# Minibinder variants against a Saccharothrix MaoC-like protein

A helix-borne methionine sits in the middle of the binding site on this MaoC-like domain-containing protein from Saccharothrix. On one side of it runs a β-strand edge, and on the other lies a largely nonpolar helical surface. The starting design, a 70-residue minibinder, pairs its first strand with that edge and lays its first helix against the target's helices.

Target sequence: MSVPAVGDRLAVVEVETISRERLREFAVVSGDDNPVHLDDEAARRGGLDGVVTHGMLVMAHLGRLVASAGALRSFKVRFTAPTPVGSRVTCGGKVVAVEAGTARLQVTAVREDGVTVARGEAVVEVRA

Starting design: GDVTVTFERNPDDGTMTATIISPDGAPLDIDPARAARQMSLDLGGDPPEVVEELEDEPNRRRLRVRFDLL

Computed backbone of the complex, before any changes:
């Protein structure tokens, strides 16, 4: 029987360097073809330094992390900074509360340069 | 303000309520159906189905989706 405890760390997810080809593939699969994810000039017109990663790609990796801990009851993500193409991102988290049959998780996605690009909270059901 | 995306499981029917908030009125670059599809695809599930659009405001989208997380 594996019972989570407050302070337990989730297994870190290392996201591979995100290439422009990966973003084109992701645009097709997700249906999100916003040009800020595909075209440097379009991204600059939008106030960015160049092409940025879809927020949903980052959220999906955080989703993998939280779903590994239990059946998802709720999952909220706040996007706090852009993820430039070519970035490496590390997703990690911890158990912050345990209540009867549930655990509350806090997770972050952090760029290689130390910038947090997303923060999340999840509640998962843990089976008795 | 930051854009947030929330998924919340509905206990009655196995669907999820997806809520996207853009508090500064910035154009939403996130679609809840796309978010649900991506989570499902990354977890090896079927593409999600939008069951119902609950709210469609400039700063706030809310919809009910059906998807399998595994």

Structures and outcomes here are all computed: each verdict comes from how a predicted interface is rated, with no laboratory measurement behind it. Each variant is made from the running best, initially the starting design, and compared with it. Substitutions always refer to the binder.

Variant 1. T4->N + L41->R is predicted to impair binding. Binder T4, on the first strand, lies against target K76 and R78, while binder L41, on the helix, only grazes target V29. The variant cannot be placed reliably on the target, so its contacts are unknown. Asparagine suits a strand less well than threonine, and arginine brings charge near a nonpolar side chain, so either could be responsible.

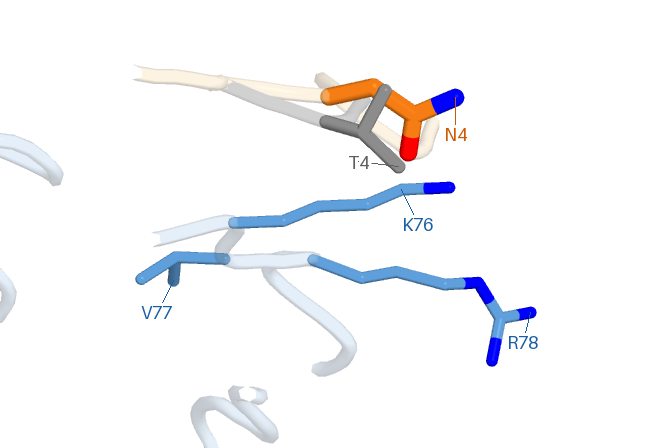
T4->N beside target K76, V77 and R78, with the old side chain in gray, the new one in orange and target residues in blue. Only one of the repeated predictions is pictured each time, with dashes for its possible hydrogen bonds; only those that persist from model to model count as bonds in the text.

Variant 2. With E8->F, predicted binding is reduced. The glutamate, on the binder's first strand, makes only glancing contact with target R73 and S74, and no dependable pose emerges with phenylalanine. So slight a contact explains little, though a negative charge may be useful near the target's arginine.

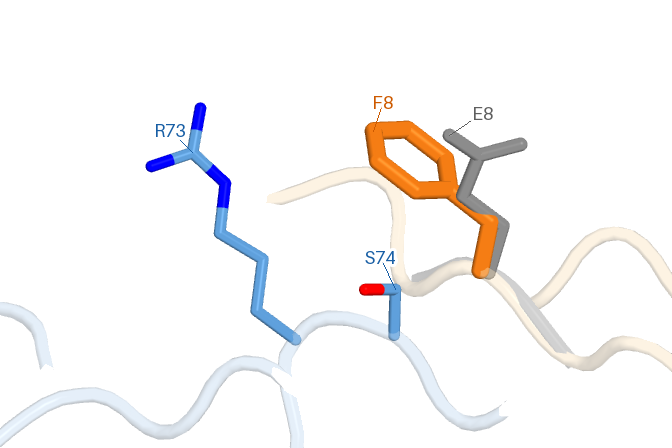
E8->F beside target R73 and S74.

Variant 3. F7->S is predicted to impair binding severely. Binder F7 rests its ring on target M59 and forms a backbone hydrogen bond with target F75. Serine could make the same backbone bond, yet the complex is no longer modelled with confidence, which suggests that the strand pairing needs support from nonpolar packing.

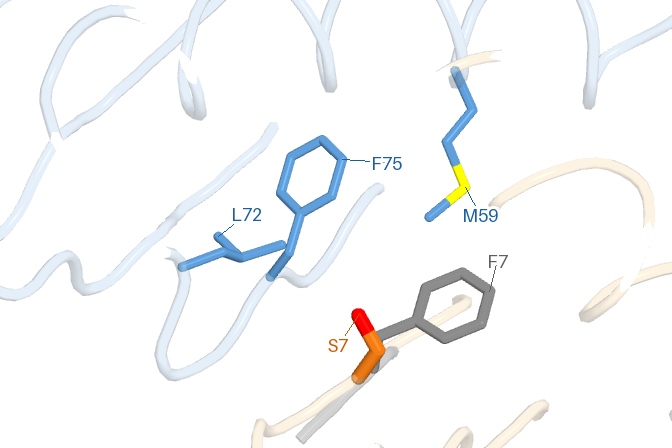
F7->S with target M59, L72 and F75.

Variant 4. Predicted binding falls sharply with V5->E. Binder V5 nestles among target M56, M59 and F79, and its backbone pairs with target V77. The variant has no trustworthy pose, probably because burying a carboxylate among these nonpolar side chains strips it of water without offering a partner.

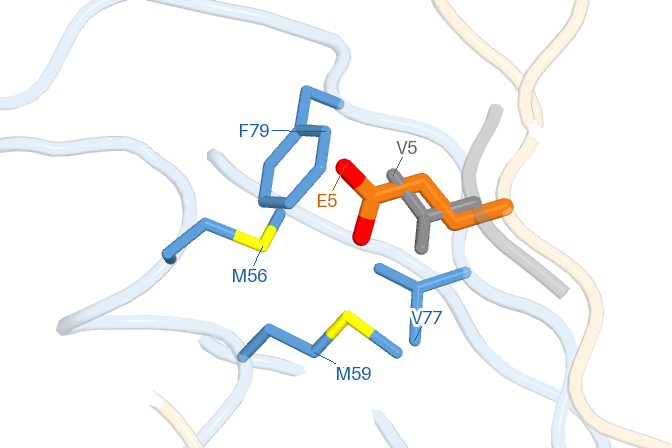
V5->E among target M56, M59, V77 and F79.

Variant 5. L41->F + L43->I reduces predicted binding. On the binder's helix, L41 brushes target V29 and L43 leans on target R64 and A67. Where the new side chains would sit is uncertain. Both remain nonpolar, so shape may be the problem: phenylalanine is bulkier than leucine, and β-branched isoleucine is less at home in a helix. Their effects cannot be separated.

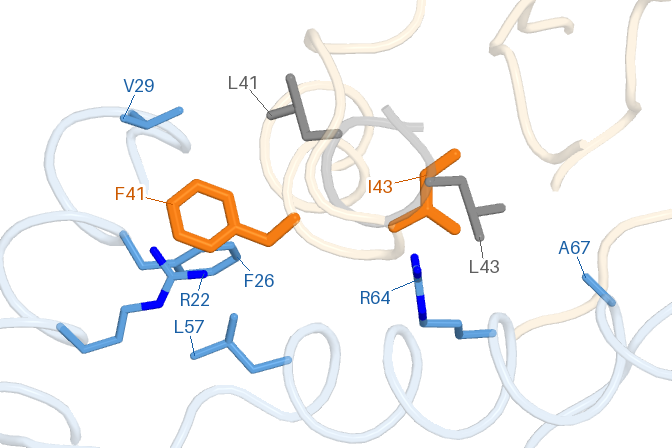
L41->F + L43->I with target R22, F26, V29, L57, R64 and A67.

Variant 6. D42->F is predicted to improve binding greatly. The aspartate on the binder's helix hardly reaches target A60 and R64, whereas phenylalanine packs against target F26, L57 and A60, and its backbone hydrogen-bonds to target R64. Binder Q38 gains a hydrogen bond to target D32, and binder Q38 and M39 both settle onto target M56, although binder R34 stops packing against target G31. The ring appears to fill a nonpolar hollow poorly served by a short, charged side chain. This variant becomes the running best.

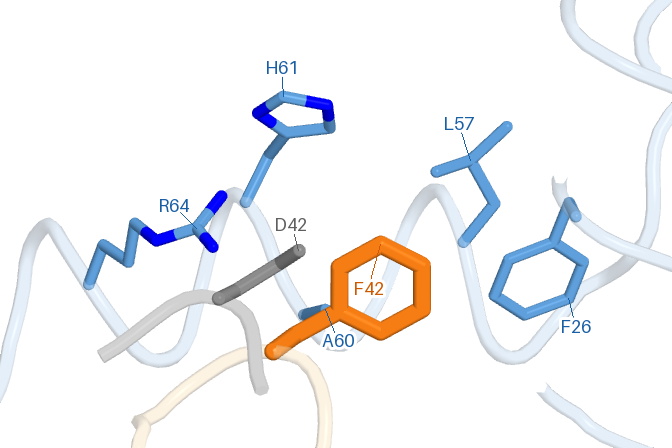
D42->F with target F26, L57, A60, H61 and R64.

Variant 7. T6->S + F42->Y leaves predicted binding essentially unchanged. Serine touches target K76 as threonine does, and tyrosine keeps the contacts with target F26, L57 and A60 and the backbone bond to target R64. The site seems to accommodate the added hydroxyl without profiting from it. Neither substitution is carried forward.

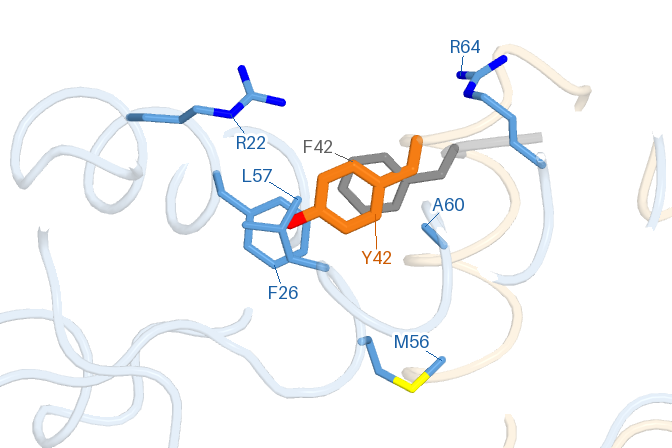
F42->Y with target R22, F26, M56, L57, A60 and R64.

Variant 8. With V3->Y + V5->E, predicted binding is greatly reduced. Binder V3 and V5 pair through their backbones with target F79 and V77, respectively, and the variant cannot be positioned with any certainty. Glutamate facing the target's methionines is probably enough to account for this, as in variant 4, so little can be concluded about the tyrosine.

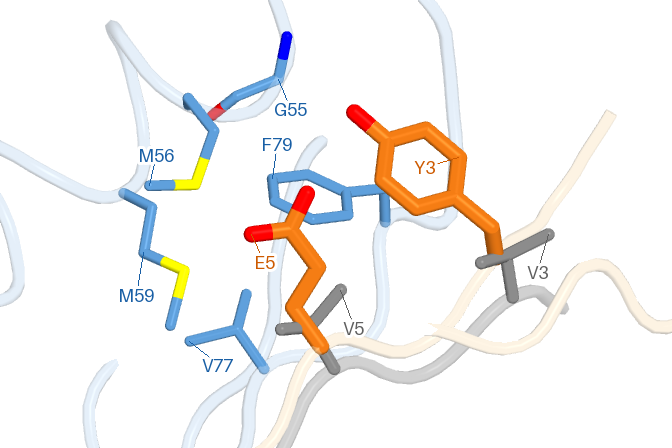
V3->Y + V5->E with target G55, M56, M59, V77 and F79.

Variant 9. D2->A + F7->L is predicted to impair binding strongly. Binder D2, just ahead of the first strand, forms a salt bridge with target R78 and also touches target F79 and T80. Alanine retains only packing against that arginine. Leucine preserves the contact with target M59 and the backbone bond to target F75, but binder T4, V5 and L69 lose touch with target R78, M56 and L72, respectively. The missing charge, the smaller nonpolar side chain or both may loosen the strand.

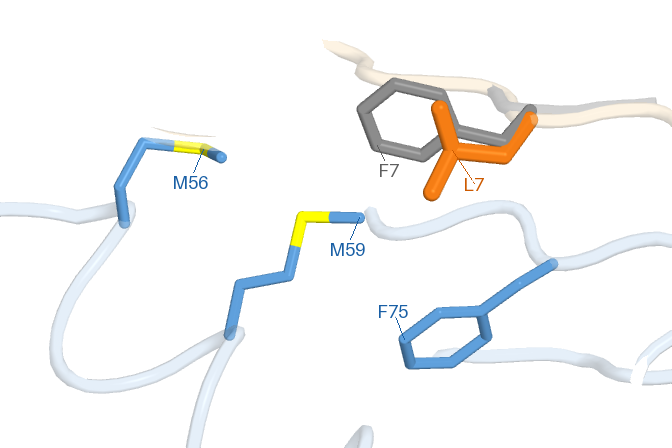
F7->L with target M56, M59 and F75.

Variant 10. Predicted binding stays about level with R37->K + L70->V. Binder R37, on the helix, hydrogen-bonds to the backbone of target S30, while lysine finds no lasting partner. Binder R34 meanwhile gains packing and a hydrogen bond at target G31, which may compensate. At the binder's C-terminus, valine skims target A67 just as leucine does. The running best is retained.

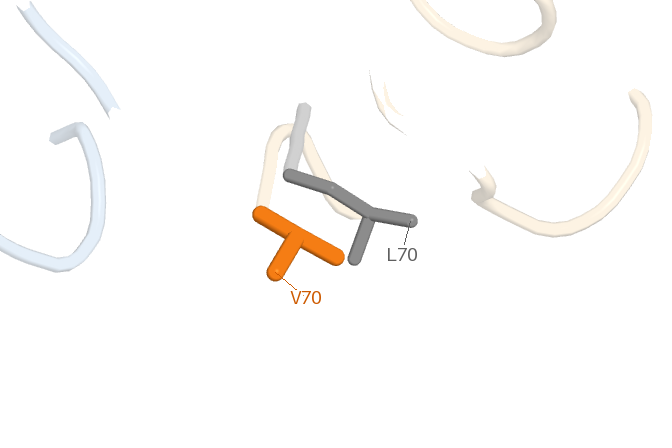
L70->V, with no target residue near enough to be drawn.

Variant 11. F42->W causes a large drop in predicted binding. Tryptophan gives up phenylalanine's packing and its backbone bond to target R64, and only grazes target M56 and A60. Binder R37 and L41 pick up contacts with target S30 and F26, but binder V5 leaves target M56 and binder M39 leaves target M59. The hollow that accepts phenylalanine or tyrosine is apparently too tight for a fused ring.

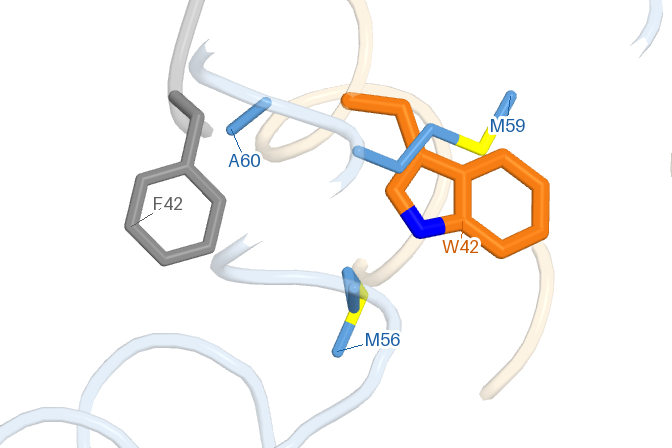
F42->W near target M56, M59 and A60, with the old binder laid onto the new pose.

Variant 12. A35->W + Q38->H is predicted to impair binding heavily. Both original helix residues lie against target M56, and binder Q38 also touches target F26 and hydrogen-bonds to target D32. No reliable arrangement is found for the variant. Tryptophan may not fit where alanine approaches the target so closely, and histidine may miss the hydrogen bond, but neither is tested alone.

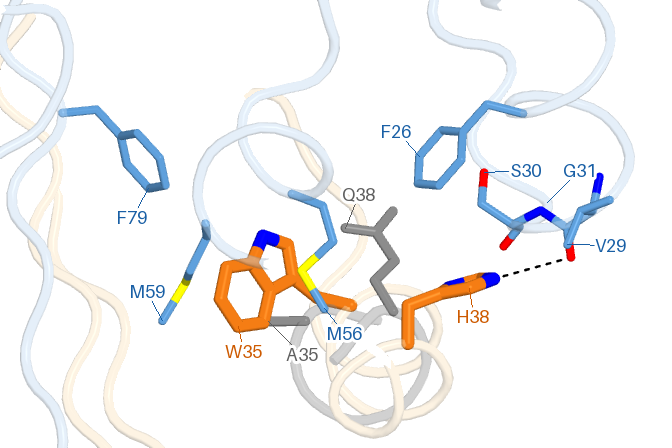
A35->W + Q38->H with target residues including F26, S30, M56 and M59.

Variant 13. Predicted binding is reduced by L43->G. The leucine lies along target R64, and glycine makes no persistent contact in its place. The cost plausibly reflects both lost packing and glycine's tendency to destabilize a helix.

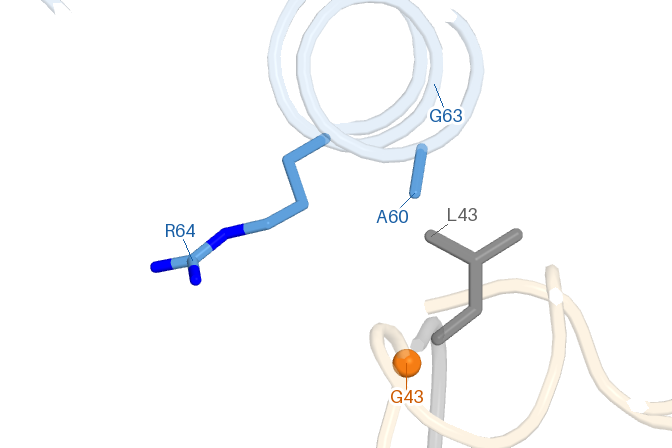
L43->G with target A60, G63 and R64.

Variant 14. With T4->I + M39->F, predicted binding is improved. Isoleucine keeps threonine's contacts with target K76 and R78. On the binder's helix, phenylalanine covers target M56, M59 and A60 as methionine does and also reaches target F75, while binder L69 loses contact with target L72. The ring may fill the interface more fully, and isoleucine suits a strand, but the gain belongs to the pair. Both are carried into the new running best.

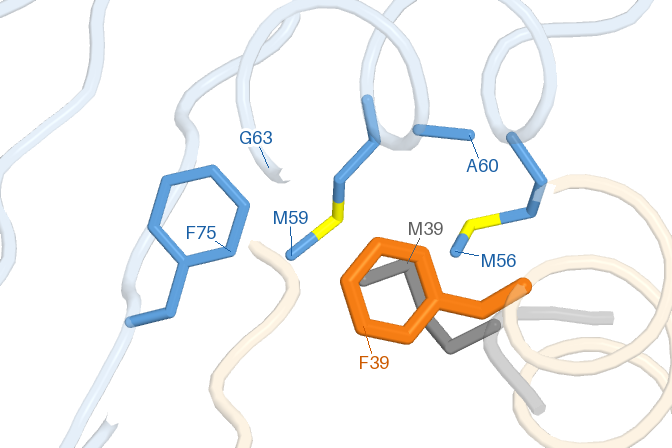
M39->F with target M56, M59, A60, G63 and F75.

Variant 15. D2->A is predicted to impair binding severely. The aspartate's salt bridge to target R78 and its contact with target T80 disappear, and the binder shifts. Binder R9 and Q38 lose their hydrogen bonds to target L72 and D32, and binder F39 moves from target M56 toward target L72. The charge pair seems to hold the whole binder in position, and its loss could by itself explain variant 9.

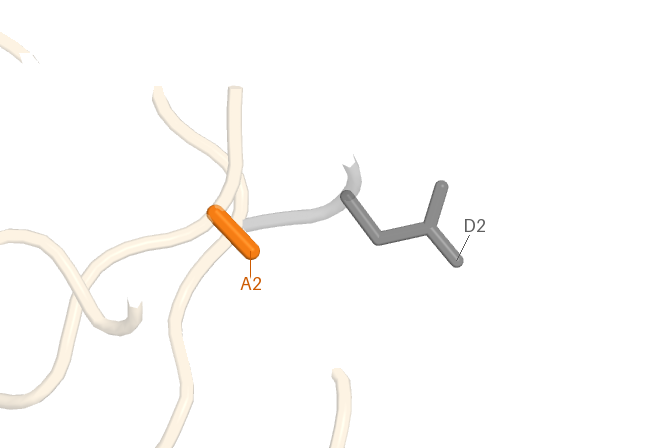
D2->A, with the old binder laid onto the new pose and no target residue near enough to be drawn.

Variant 16. F7->L + F42->P greatly reduces predicted binding. Leucine keeps the contact with target M59 and the backbone pairing, but trades packing on target M56 for target F75. Proline touches only target A60, giving up target F26, M56 and L57 and the bond to target R64. It probably leaves the hollow empty and strains the helix, though the leucine may share the blame.

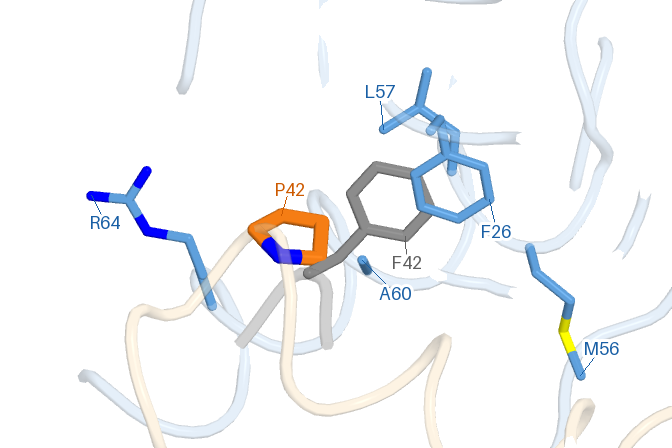
F42->P with target F26, M56, L57, A60 and R64.

The best design overall is variant 14, which carries T4->I + M39->F + D42->F and is predicted to bind far better than the start.

Final design: GDVIVTFERNPDDGTMTATIISPDGAPLDIDPARAARQFSLFLGGDPPEVVEELEDEPNRRRLRVRFDLL

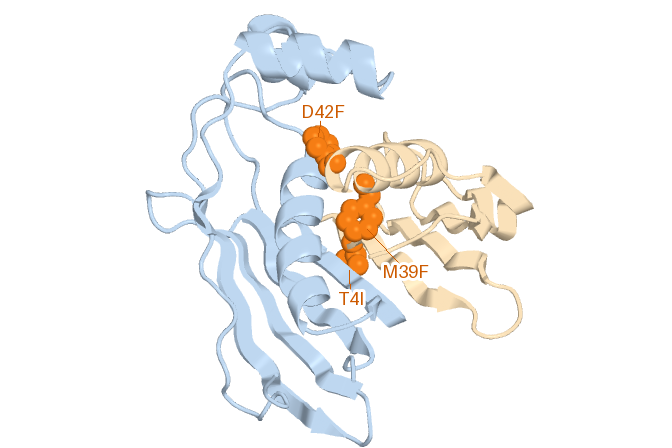
The whole final complex, with the target in pale blue, the binder in pale orange and the side chains that differ from the start as orange spheres.

The predictions favor a binder strand paired with the target's edge from R73 to F79. That strand does best with an acidic residue just ahead of it at position 2, facing target R78, and with valine at 5 and phenylalanine at 7 over target M56 and M59. On the binder's helix, position 42 calls for a single aromatic ring, phenylalanine or tyrosine, against target F26 and L57. Phenylalanine at binder position 39 is favored together with isoleucine at 4. The best design also keeps a small residue at 35, glutamine at 38 bonded to target D32, and leucine at 43 along target R64.

The conservative substitutions tried at binder positions 6, 37 and 70 make little predicted difference. The predictions argue against removing the charge at 2, burying one at 5, shrinking 7 to serine, placing phenylalanine at 8, using aspartate or tryptophan at 42, and cutting 43 back to glycine. Tryptophan at 35 and proline at 42 also look unfavorable, although each is seen only alongside another substitution.